Interviewer: The target is a bacterial glycine cleavage system H protein: MAVPNELKYSKEHEWVKVEGNVATIGITEYAQSELGDIVFVELPETDDEINEGDTFGSVESVKTVSELYAPISGKVVEVNEELEDSPEFVNESPYEKAWMVKVEISDESQLEALLTAEKYSEMIGE

The starting design is a nanobody: QVQLVESGGGLVQPGRSLRLSCAASGYKKRIGRMAWYRQAPGKQRELVASITRRGRTLYADSVKGRFTISRDNGKNTVYLQMNSLKPEDTAVYYCNVGLRKYWGQGTQVTVSS

Computed backbone of the complex, before any changes:
Amino acid sequence: MAVPNELKYSKEHEWVKVEGNVATIGITEYAQSELGDIVFVELPETDDEINEGDTFGSVESVKTVSELYAPISGKVVEVNEELEDSPEFVNESPYEKAWMVKVEISDESQLEALLTAEKYSEMIGE
Amino acid sequence: QVQLVESGGGLVQPGRSLRLSCAASGYKKRIGRMAWYRQAPGKQRELVASITRRGRTLYADSVKGRFTISRDNGKNTVYLQMNSLKPEDTAVYYCNVGLRKYWGQGTQVTVSS
């Protein structure tokens, strides 16, 4: 079960990649494996504000619907439109093809509360 | 520009039925969860029912067994069949899409003898 070392993680199974003042967000390989086949992804629009701890979207699998929780606060600057037609990328390529949103970070102090890959791996029993 | 047009409200006697509909237009991507909320005078807006794009439903306890939510993805339209109406169902009913972002103007439902 891959947990890339360069990413940060939330307790709700979102990953965060920080490049400058922009965070790219998606869900982990662990999360997609627990959900099963993803059939729909609902994401915010560009220019929406998201707030740490609040929902920012949802994924629907053949088994269930799961909320997506914002790991940090910010303004959505990019949305992965490919996930509308290809939700299976969440299963196939959670860290590459299935990034979900890019967010201009509004409170960089929130990054300190995110888990390292090591801590996240411990949390999911790896 | 996103527009939600509700219809089907009205004044009815207890025990009767109404069917609400809401057509969404101007939404540039596929619509995910669609929902009906209601707000009675002096109360906060509350969820009545929601339905995911794949048809999974959720109902408030007060309406389970009496109300049925459904949707037509080809028309971007959500419906609420309201059977066995009670005076407590009196409220303005609102359609919602877009992760709680877009709302209709509401349709009045009044259940009164």

How does it sit on the target?

Designer: Every structure and outcome here is a computed prediction, not a laboratory measurement. Numbering runs sequentially along each chain, without an antibody scheme.

All three binding loops meet an acidic surface. In CDR1, K29 hydrogen-bonds to the backbone of target L43 and P44, R30 forms salt bridges with target E84 and D85, and R33 pairs with target E67. In CDR2, T52, R53, R54 and R56 cover a patch that includes target V39, F40, E60 and V65. In CDR3, L99 rests against target E42, L43, P44 and G57, while K101 and Y102 converge on target E45.

Interviewer: What happens with R33M/R54K?

Designer: Predicted binding is greatly reduced, and the mutant has no reliable placement on the target. Methionine cannot replace the salt bridge from R33 to target E67, which is a plausible cause. But R54, lying against target V39 and E60, changes too, so the blame cannot be assigned.

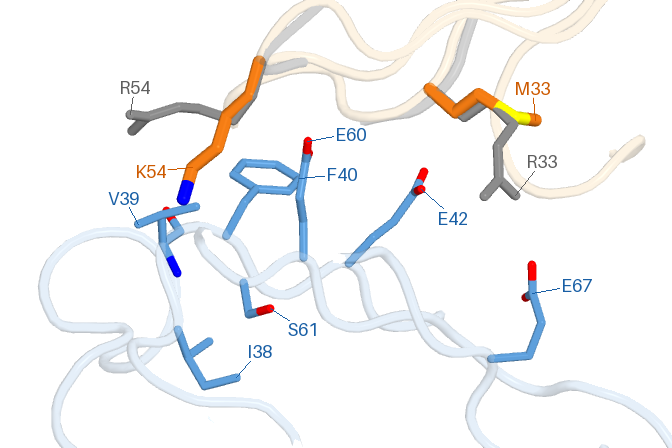
R33M/R54K overlaid on the earlier pose near target V39, E42, E60 and E67, with old side chains gray, new ones orange and target residues blue. In every panel, a dashed line is a polar contact in that particular model; the discussion ignores those that don't recur across predictions.

Interviewer: And R33N/G98S?

Designer: This is expected to be a much weaker binder, with no dependable pose. Asparagine is neutral and probably too short to reach target E67. Serine also adds a side chain where G98 only grazes target E42, and it may restrict the loop's shape.

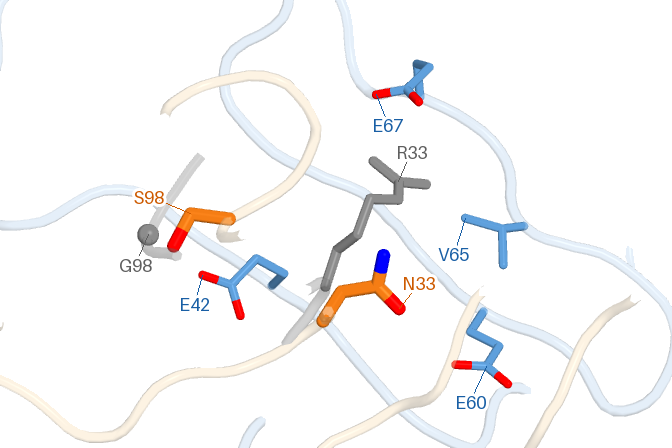
R33N/G98S with target E42, E60, V65 and E67.

Interviewer: What about R30K/R56I?

Designer: Predicted binding is improved, and this mutant becomes the running best. K30 stays against target F40 and E84 and keeps its own backbone hydrogen bond to E84, though arginine's salt bridges go. I56 gives up a hydrogen bond to the backbone of target V62 and nestles against E60 and T64. A compact nonpolar group may suit that patch, but neither change can be credited alone.

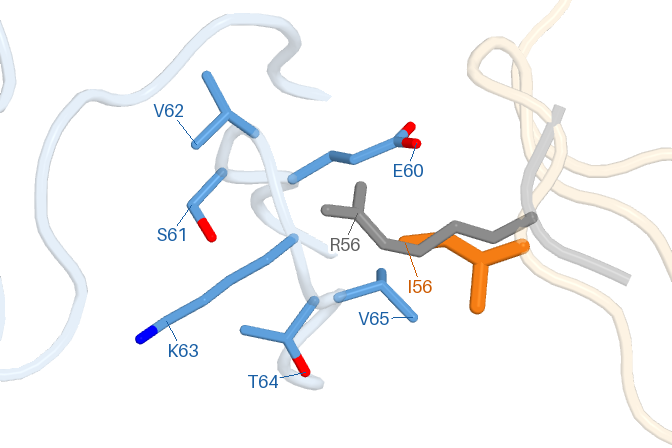
R56I beside target E60, V62, T64 and V65.

Interviewer: With those carried forward, what does K29S/L99I do?

Designer: It is expected to hurt badly, and the pose becomes uncertain. In the running best, K29 only brushes target L43, P44, E45 and E84, yet its charge may still matter near those acids. Isoleucine branches closer to the backbone than leucine, which could disturb the fit of position 99 against target L43 and G57.

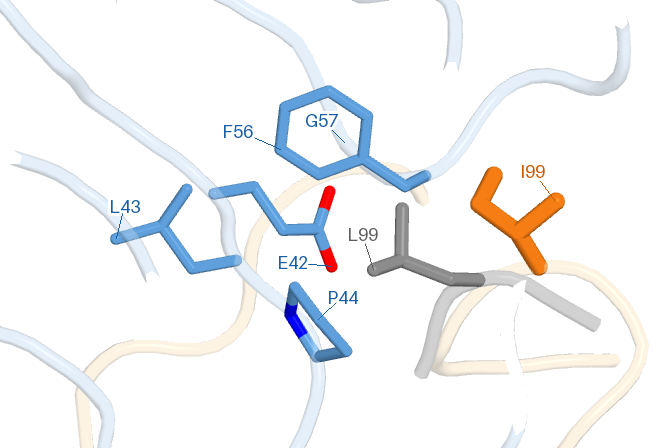
L99I overlaid on the earlier pose near target E42, L43, P44 and G57.

Interviewer: How does R53S/Y102K fare?

Designer: Predicted binding falls sharply, leaving no trustworthy pose. R53 lies against target F40, while Y102 both leans on and hydrogen-bonds to target E45. Serine offers less surface, and lysine, despite its complementary charge, may be a poor substitute for tyrosine's ring and hydroxyl.

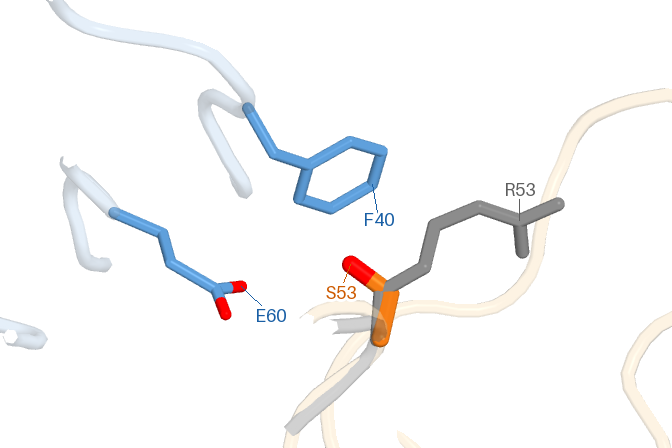
R53S overlaid on the earlier pose beside target F40 and E60.

Interviewer: What about K29R alone?

Designer: That change is expected to help, and it joins the running best. Where lysine makes only glancing contact, arginine hydrogen-bonds to the backbone of target L43 and P44, rests against E45 and forms a salt bridge with E81. Its broad guanidinium group can donate hydrogen bonds in several directions, which probably explains the gain. Binder R100 also picks up a hydrogen bond to target T55.

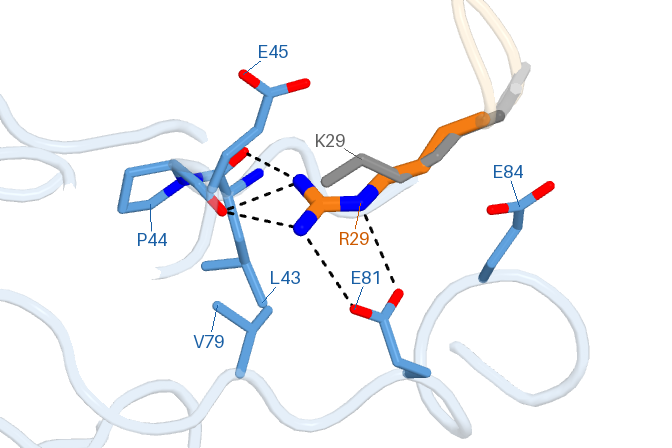
K29R among target L43, P44, E45 and E81.

Interviewer: And K30R/Y102S?

Designer: Predicted binding is far lower, with no clear placement. Position 30 returns to its starting arginine, while serine at 102 lacks the ring and reach that tyrosine uses at target E45. I suspect the tyrosine loss, although the reversion may contribute.

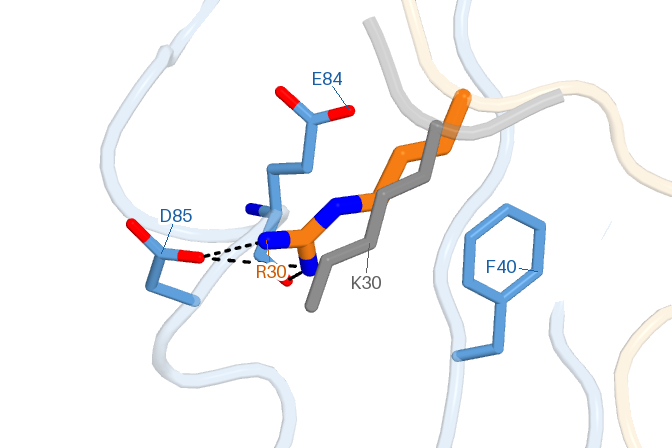
K30R beside target F40, E84 and D85.

Interviewer: What comes of R33K/T52V?

Designer: The mutant is expected to be a weaker binder. K33 preserves the salt bridge to target E67 and the backbone hydrogen bond to E42. Valine still touches target E60 and V65 but lacks the hydroxyl that bonds threonine to E60, a likely cost. Elsewhere, binder I56 loses contact with E60 and R100 loses its bond to target T55, while binder R53 gains a backbone bond to E60.

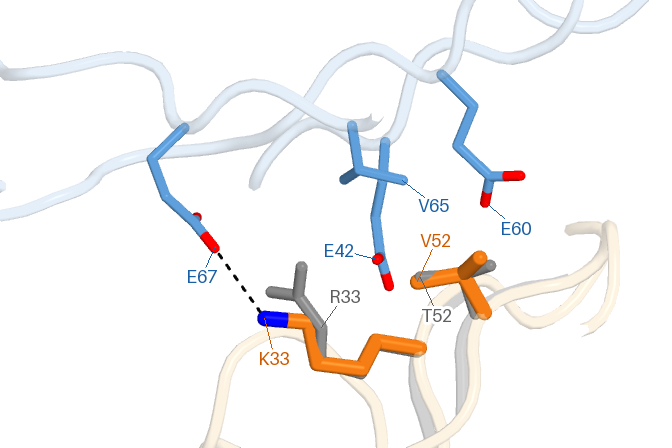
R33K/T52V with target E42, E60, V65 and E67.

Interviewer: How about I56V/L99I?

Designer: Predicted binding is reduced. In the running best, I56 touches target E60, T64 and V65, whereas the smaller valine reaches only V65. I99 trades target G57 for F56, and binder R29 slips away from target E45. New hydrogen bonds involving binder R53 and R100 apparently do not offset the altered fit.

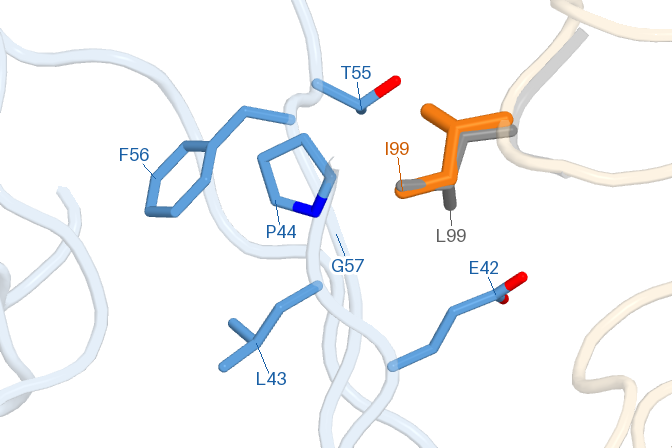
L99I against target E42, L43, P44, F56 and G57.

Interviewer: What does G55V/K101D do?

Designer: It is expected to hurt severely, and no pose is convincing. K101 forms salt bridges with target E45 and D48, so aspartate would put a negative charge beside two others. Valine might also strain the CDR2 loop at G55, which scarcely meets target E60.

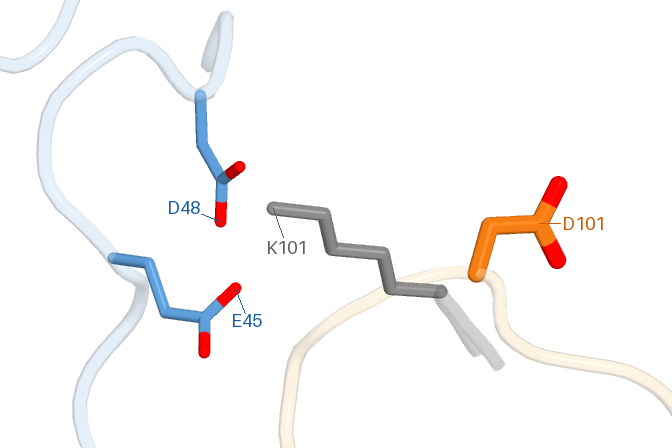
K101D overlaid on the earlier pose beside target E45 and D48.

Interviewer: And R54K by itself?

Designer: A weaker binder is predicted. Lysine keeps arginine's contacts with target V39 and E60, including the backbone hydrogen bond, so the local contacts do not explain the result. The one loss is farther off, between binder R100 and target T55.

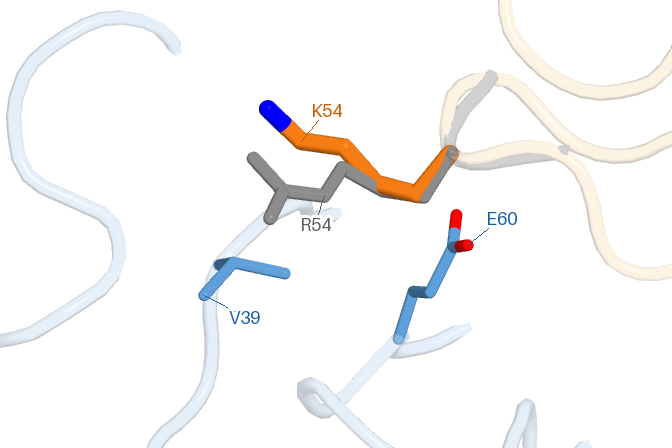
R54K beside target V39 and E60.

Interviewer: What about T52I/R53I?

Designer: Predicted binding drops steeply, and the mutant cannot be placed with confidence. Isoleucine at 52 removes the hydroxyl that bonds to target E60 and adds bulk near V65. At 53, a branched side chain may lie less easily against target F40. Either could matter.

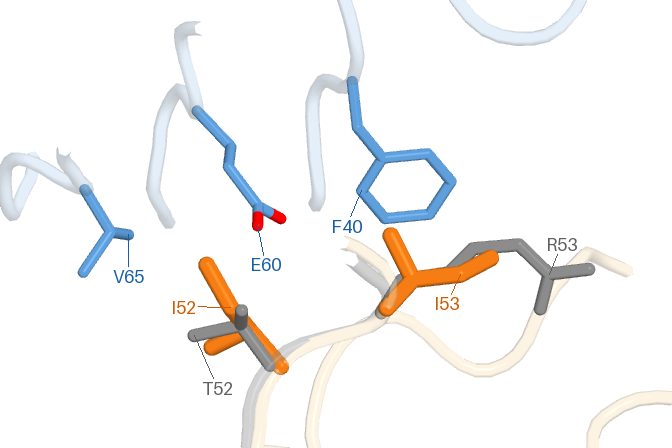
T52I/R53I overlaid on the earlier pose near target F40, E60 and V65.

Interviewer: How does L99K/Y102A turn out?

Designer: It is expected to bind much more weakly, with its pose unresolved. Lysine brings a charge into leucine's seat against target L43, P44 and G57, and alanine strips away the tyrosine contacts with target E45. Extra positive charge does not appear to compensate, even on this acidic surface.

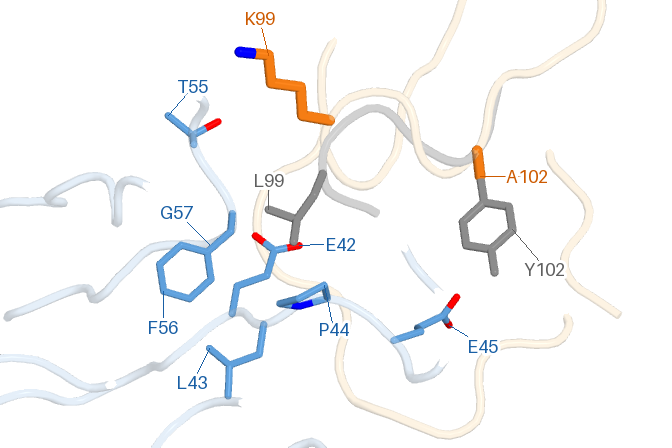
L99K/Y102A overlaid on the earlier pose near target L43, P44, E45 and G57.

Interviewer: And R29D?

Designer: This change alone greatly reduces predicted binding, and no reliable pose remains. Aspartate's side chain cannot donate arginine's hydrogen bonds to the backbone of target L43 and P44, and it is probably repelled by target E45 and E81.

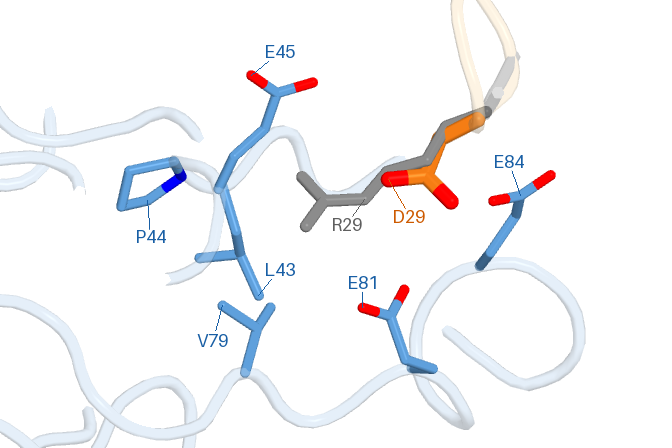
R29D overlaid on the earlier pose among target L43, P44, E45 and E81.

Interviewer: What happens with Y27T/K101N?

Designer: The pair is expected to hurt a great deal, leaving the placement in doubt. Neutral asparagine cannot keep lysine's salt bridges to target E45 and D48. Y27 only skims target E42 and E45, but losing its ring could affect CDR1 itself.

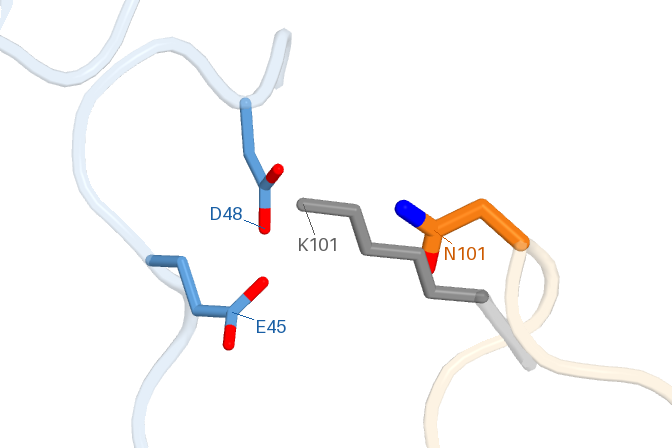
K101N overlaid on the earlier pose near target E45 and D48.

Interviewer: What about T52N?

Designer: Predicted binding is strongly reduced, without a credible pose. Threonine hydrogen-bonds to target E60 while fitting against V65. Asparagine can form hydrogen bonds too, so the site seems to need threonine's particular size and geometry as well as its polarity.

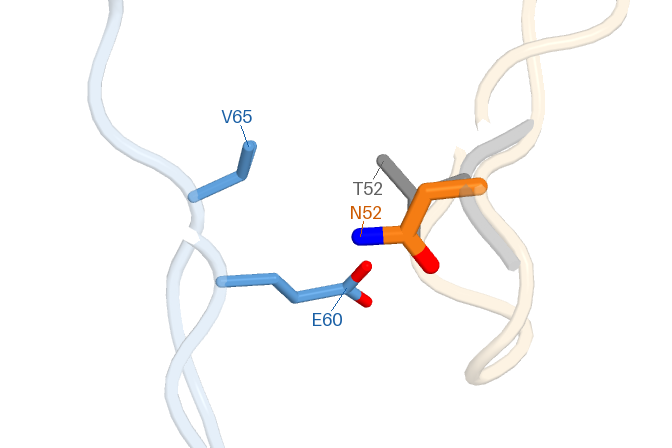
T52N overlaid on the earlier pose beside target E60 and V65.

Interviewer: And Y27W?

Designer: This mutant is expected to be a far weaker binder, and its pose is uncertain. Tyrosine's faint contact with target E42 and E45 does not explain so large an effect. Perhaps it supports the shape of CDR1 in a way the larger tryptophan cannot.

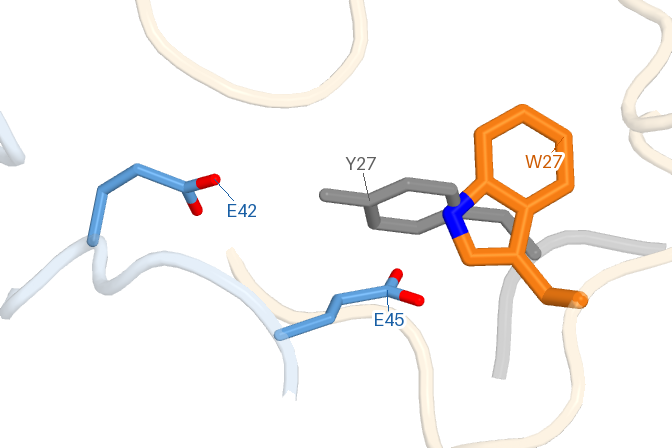
Y27W near target E42 and E45.

Interviewer: What does R53H/R54G do?

Designer: Predicted binding is improved, and both changes enter the running best. Histidine takes over arginine's contact with target F40, where a flat ring may sit well. Glycine gives up the side-chain contact with target V39 and E60 but retains the backbone hydrogen bond to E60. No new contact at these positions explains the gain. Glycine may let the loop turn more comfortably, though the two changes cannot be separated.

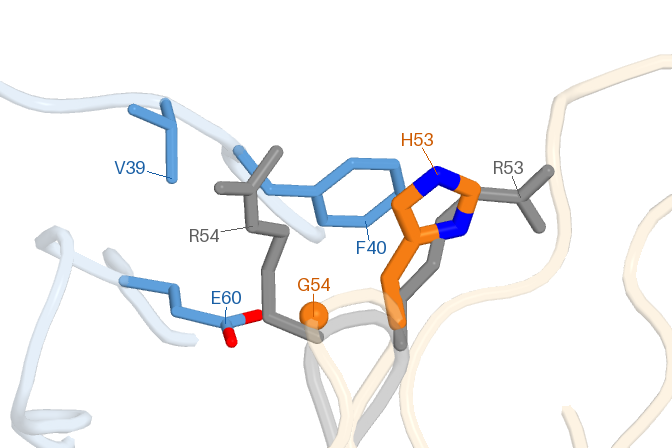
R53H/R54G with target V39, F40 and E60.

Interviewer: Which design is best overall?

Designer: The one carrying K29R/R30K/R53H/R54G/R56I: QVQLVESGGGLVQPGRSLRLSCAASGYKRKIGRMAWYRQAPGKQRELVASITHGGITLYADSVKGRFTISRDNGKNTVYLQMNSLKPEDTAVYYCNVGLRKYWGQGTQVTVSS

Its predicted binding is greatly improved over the start, and its interface is modelled with confidence. In this complex, binder K30 also forms a salt bridge with target D85, and I56 lies against target E60, K63 and T64.

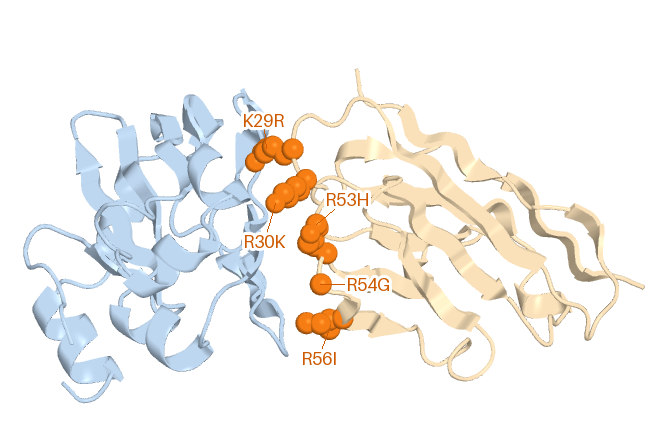
The whole final complex, with the target pale blue, the binder pale orange and side chains that differ from the start as orange spheres.

Interviewer: So what does this target want from a binder?

Designer: The predictions favor positive charges placed where they meet particular acids. The clearest case is arginine at binder position 29, reaching both target E81 and the backbone of L43 and P44. The best design also keeps K30 near target E84 and D85, R33 at target E67, and K101 between target E45 and D48, though the evidence for those comes from paired changes.

Elsewhere they favor fit. Threonine at 52 supplies a small hydrogen-bonding group for target E60, leucine at 99 fills the patch around target L43 and P44, and tyrosine at 102 meets target E45. CDR2 does well with fewer arginines, using histidine at 53 against target F40, glycine at 54 and isoleucine at 56, each of which arrives with a partner change.

The predictions argue against acidic residues at binder positions 29 and 101, and against replacing T52, L99 or Y102. They also favor leaving Y27 alone, even though it hardly contacts the target.